Client: The target is a nuclease-like protein from Promicromonospora.

Target sequence: MGTETSSVPVTVADALPYLRTGRLARGEDLTNNRPARHLIARRRAYFRQNTAAVLRGRLTGRPDEQHRALRRRITGARAGAKELWELVAHRPIWRVLQSVRADGGALELDQLVIGPGGVYTIHTVYRPTLPVTADAAAYEARRTQEILGRATKVPITVRPVIVFVRADQPRVEGPRDGVEVLTDNELVPWLESRRAMLTERELEIVHLAARDRRTWPG

Starting binder sequence: MTKEQKKIFKHQKKIYRILMKKVKNKEKLSDDDKIDIYHNLNQTYVTLTDNGLQKEYYKLIKQ

Consultant: All structures and binding effects discussed here are computed, not measured.

Client: The binder's Y45, on helix 2, rests against target P92 and R95 and hydrogen-bonds to P92's backbone. Would Y45H hurt the binder's grip?

Consultant: No, it is predicted to improve it greatly, and this becomes the working design. H45 keeps those contacts. Elsewhere, binder K26 gains a salt bridge to target E86 and binder I61 meets P92, while binder Y57 loses a hydrogen bond to target A89's backbone. The smaller ring may let the binder settle better.

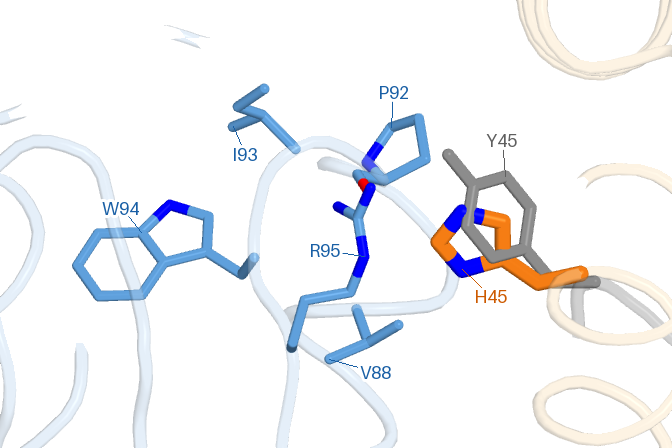
Y45H near target P92 and R95, with the old side chain gray, the new one orange and target residues blue. Here and below, any dashes link polar atoms that lie close in one sampled model; the text counts only contacts that most of the models share.

Client: Q43, on helix 2, hydrogen-bonds to target N32 and the backbone of T31. Does Q43N impair binding?

Consultant: Yes, predicted binding weakens, so Q43 stays. N43 makes no lasting target contact, probably because its amide, on a chain one carbon shorter, cannot reach.

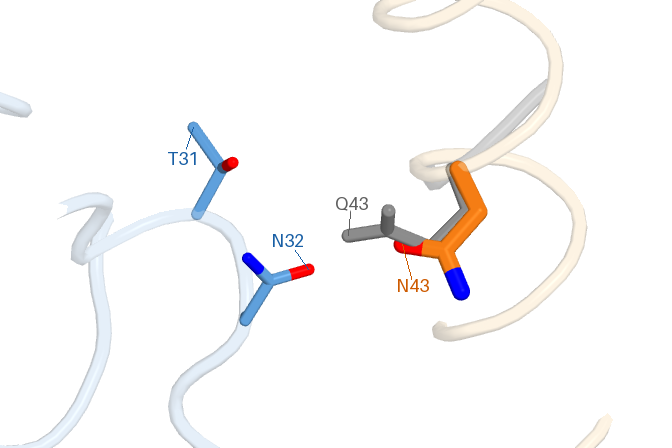
Q43N beside target T31 and N32.

Client: H45 touches target R95 and P92, hydrogen-bonding to the latter's backbone. After H45E, is binding more or less avid?

Consultant: Much less avid, the predictions suggest, so H45 stays. No reliable bound arrangement emerges. Although glutamate might seem suited to R95's positive charge, this site apparently prefers a ring, as in histidine or tyrosine.

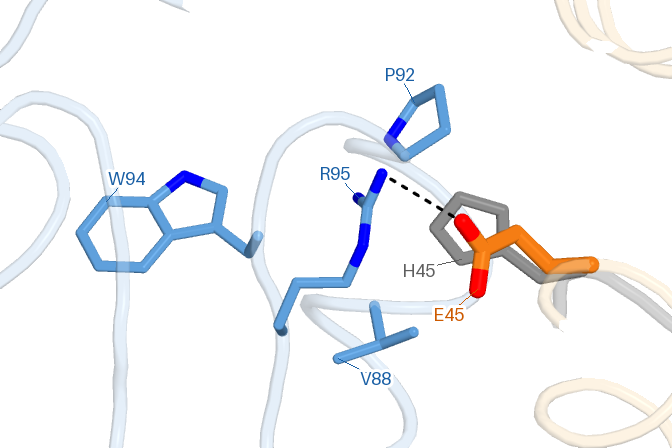
H45E with target V88, P92, W94 and R95.

Client: K26, in a binder loop, forms a salt bridge with target E86. Would K26R loosen the grip?

Consultant: No, predicted binding holds about steady. R26 keeps the bridge and also leans on target W85, without clear benefit. Either positive side chain seems adequate, and the working design retains K26.

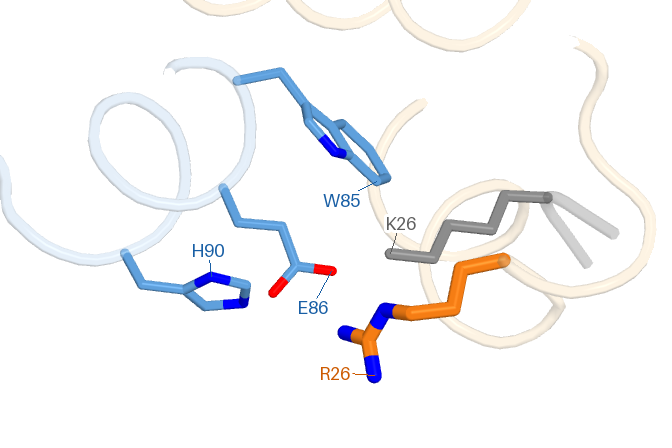
K26R with target W85, E86 and H90.

Client: Y57, on helix 3, lies against target P92. Does Y57I impair binding?

Consultant: Yes, severely in the predictions, so Y57 remains. The variant cannot be placed on the target with confidence. Aromatic faces pack well against proline, and branched isoleucine may be a poor substitute.

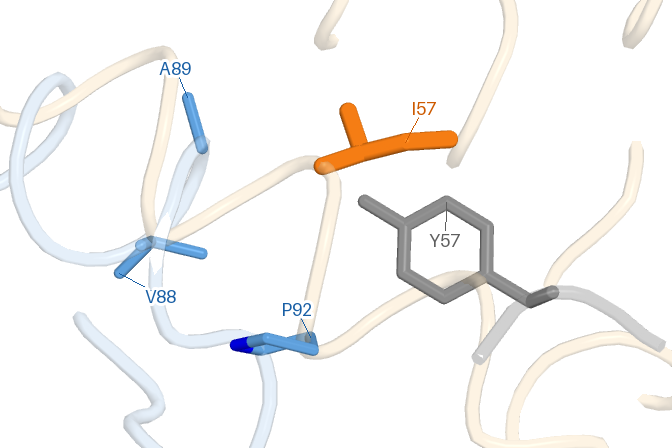
Y57I, overlaid on the earlier design's pose, near target V88, A89 and P92.

Client: I35, on helix 2, nestles against target P35 and R78. After I35Y, does the binder hold more or less avidly?

Consultant: Far less avidly, by computation, and I35 is kept. The bound position becomes uncertain. Tyrosine is plausibly too bulky for the space isoleucine fills.

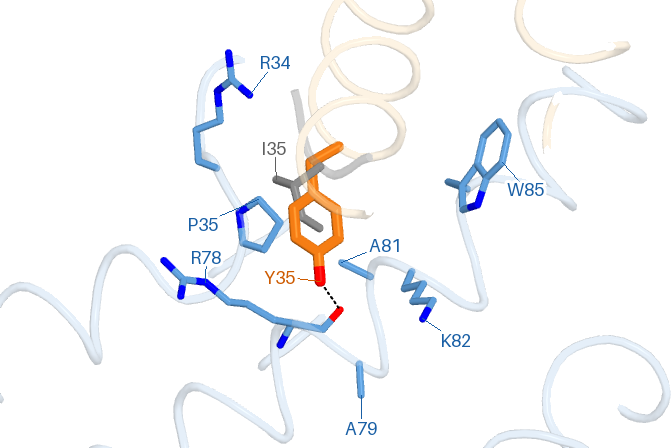
I35Y among target P35, R78, A81 and K82.

Client: Q54, on helix 3, only grazes target R95 and E204. Would Q54K hurt the grip?

Consultant: No, it is expected to strengthen it, and K54 joins H45 in the working design. Lysine forms salt bridges with target E200 and E204, so the gain likely comes from bringing positive charge to an acidic patch.

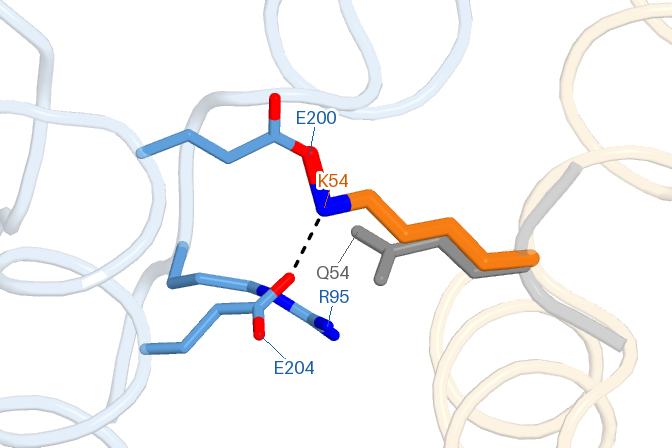
Q54K with target R95, E200 and E204.

Client: N42, on helix 2, makes only faint contact with target T31, W85 and V88. Does N42I impair binding?

Consultant: Yes, predicted binding falls sharply, so N42 stays. There is no dependable model of this complex, and the faint contacts don't explain the loss. Perhaps isoleucine, branching close to the backbone, fits badly here.

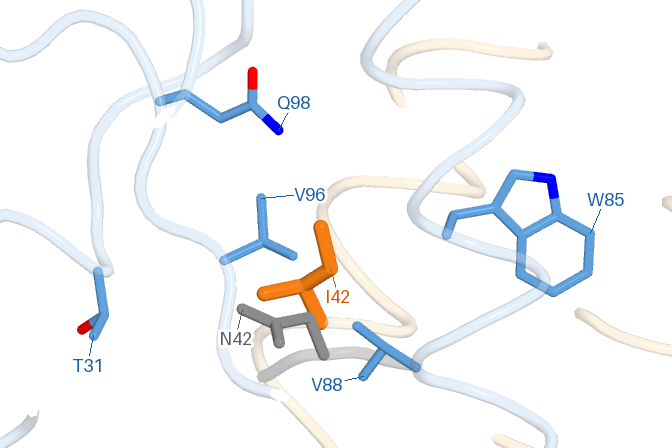
N42I near target T31, W85 and V88.

Client: D31, on helix 2, makes a salt bridge with target K82. After D31L, is binding tighter or looser?

Consultant: Much looser, as modelled, and D31 remains. The variant finds no convincing placement. Leucine cannot pair with lysine's charge, which probably costs an important attraction.

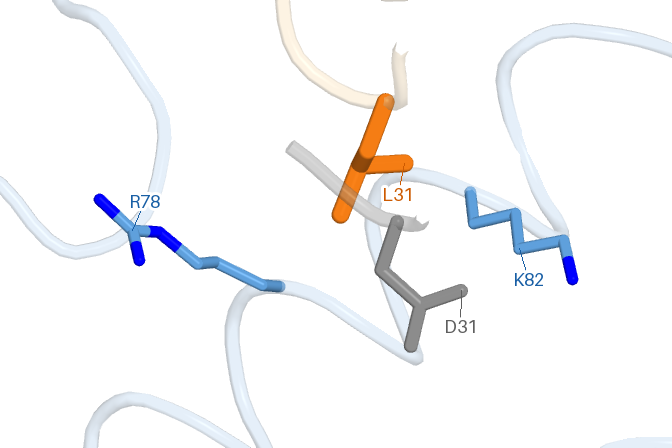
D31L beside target R78 and K82.

Client: D36, on the same helix, forms a salt bridge with target R34. Would D36Q weaken the binder's hold?

Consultant: Yes, the predicted loss is large, so D36 stays. How this variant would sit is unresolved. Glutamine can hydrogen-bond but is neutral and longer, suggesting that polarity alone is not enough opposite R34.

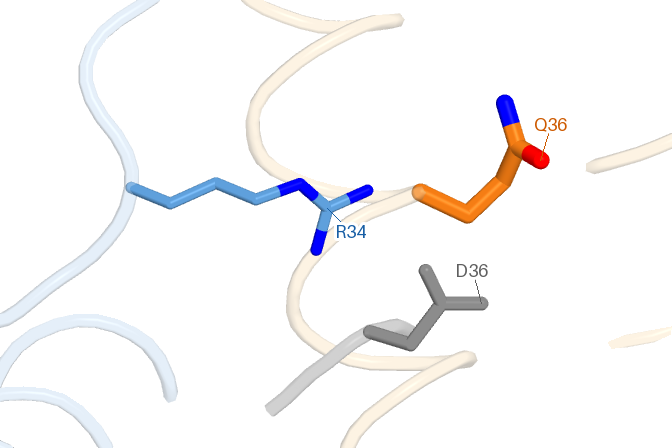
D36Q, overlaid on the earlier design's pose, beside target R34.

Client: With K54 in the working design, binder Q43 hydrogen-bonds to target N32. Does Q43N impair binding in this setting?

Consultant: Yes, and this time predicted binding drops steeply, leaving no trustworthy bound structure. Q43 is retained. Shorter reach is again the likely problem, though the contacts don't explain the larger penalty.

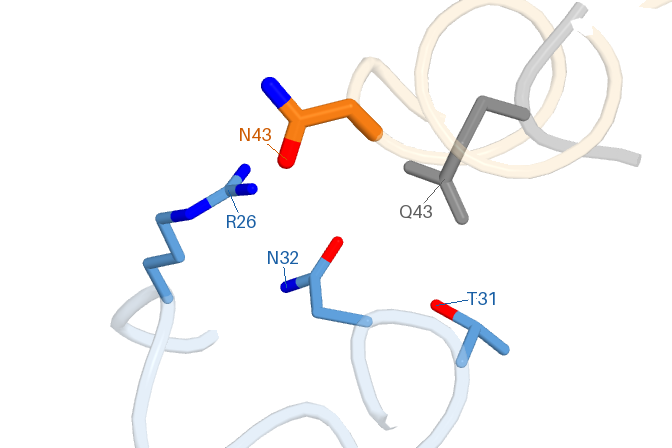
Q43N, overlaid on the earlier design's pose, near target R26, T31 and N32.

Client: Y38, on helix 2, presses against target W85 and E86 and hydrogen-bonds to E86. After Y38A, is binding more or less avid?

Consultant: More avid, the predictions say, so A38 enters the working design. Alanine touches target W85 and V88. Binder V23 now meets target W85 and A89, and binder K26 also reaches W85. A close approach of like charges, binder K34 and target K82, disappears.

Binder H39 does lose contact with W85, and H45 loses its hydrogen bond to target P92. Still, removing the large ring seems to let neighboring side chains close around W85, outweighing those losses.

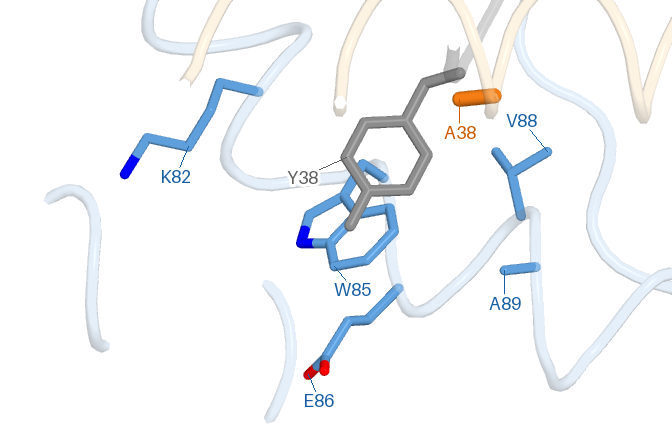
Y38A with target K82, W85, E86, V88 and A89.

Client: Binder Q43 now hydrogen-bonds to both target N32 and the backbone of T31. Would Q43K hurt the grip?

Consultant: Yes, it is predicted to weaken it greatly, so Q43 stays. No well-defined complex results. Lysine has length but adds charge and cannot accept hydrogen bonds. Together with Q43N, this suggests the site needs both glutamine's reach and its amide.

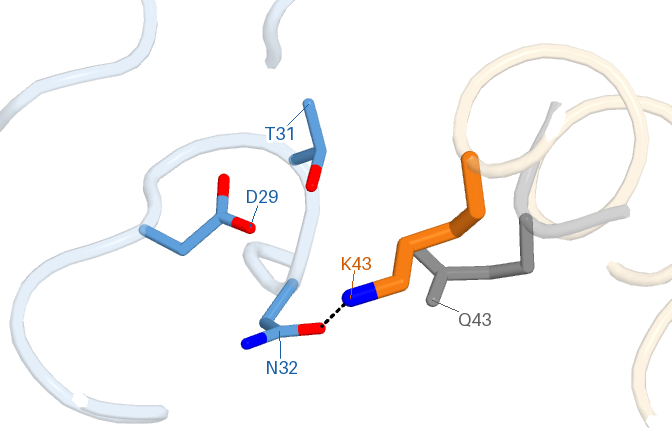
Q43K near target D29, T31 and N32.

Client: D50, on helix 2, forms a salt bridge with target R211 but also lies near the target's negatively charged D29. Does D50Y impair binding?

Consultant: Yes, computed binding suffers badly, and D50 is kept. The variant's placement is doubtful. Losing the bridge while adding a bulky ring probably costs more than any relief from repulsion.

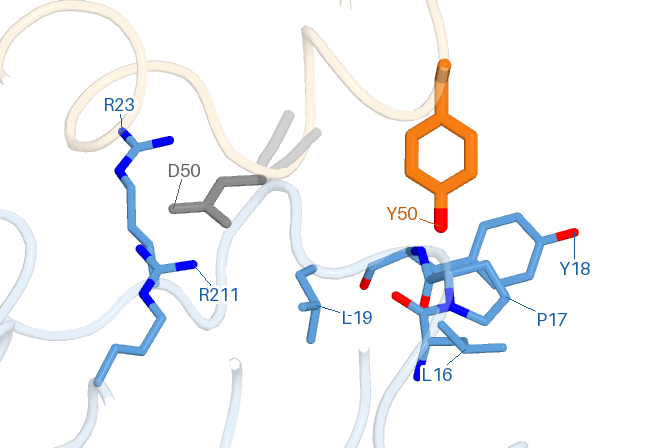
D50Y, overlaid on the earlier design's pose, near target Y18, R23 and R211.

Client: H39, on helix 2, sits against target N32 and R34. After H39F, does the binder bind more or less avidly?

Consultant: Far less avidly, by prediction, so H39 remains. F39 touches the same residues plus target W85, but the binder shifts. Its V23 loses target W85 and A89, and its K26 loses W85. A nonpolar ring may suit these polar neighbors poorly and disturb the packing around W85.

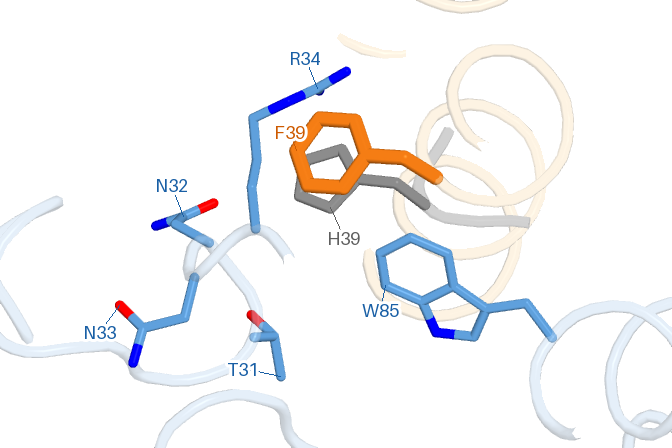
H39F with target N32, R34 and W85.

Client: Which design ranks highest overall?

Consultant: The one carrying the replacements Y45H, Q54K and Y38A. Its interface is modelled with confidence, and its predicted binding is far better than the starting design's.

Its sequence: MTKEQKKIFKHQKKIYRILMKKVKNKEKLSDDDKIDIAHNLNQTHVTLTDNGLKKEYYKLIKQ

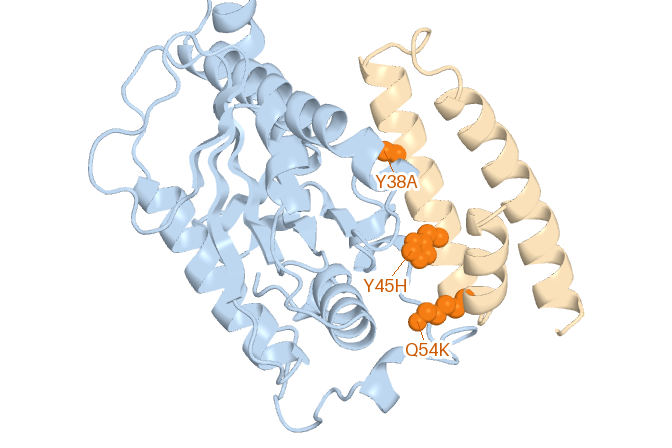
The whole final complex, with the target pale blue, the binder pale orange and side chains that differ from the start as orange spheres.

Client: What does this target want from a binder?

Consultant: The predictions favor an interface carried mainly by helix 2, with acidic side chains at binder positions 31, 32, 36 and 50 facing target K82, R78, R34 and R211, respectively. No variant probes position 32, but neutral replacements at the others fare badly. Positive charge suits position 26, opposite target E86, and position 54, near target E200 and E204, although K54's bridges are not among the final design's contacts.

For packing, the predictions favor isoleucine at 35 and a small residue at 38, apparently leaving room for binder V23 and K26 around target W85. Target P92 is best served by histidine at 45 and tyrosine at 57. Near target T31 and N32, they favor the binder's polar H39, N42 and Q43.

They argue against extra bulk at 35, hydrophobic replacements at 39 or 42, a shorter or positively charged side chain at 43, and giving up the rings at 45 or 57.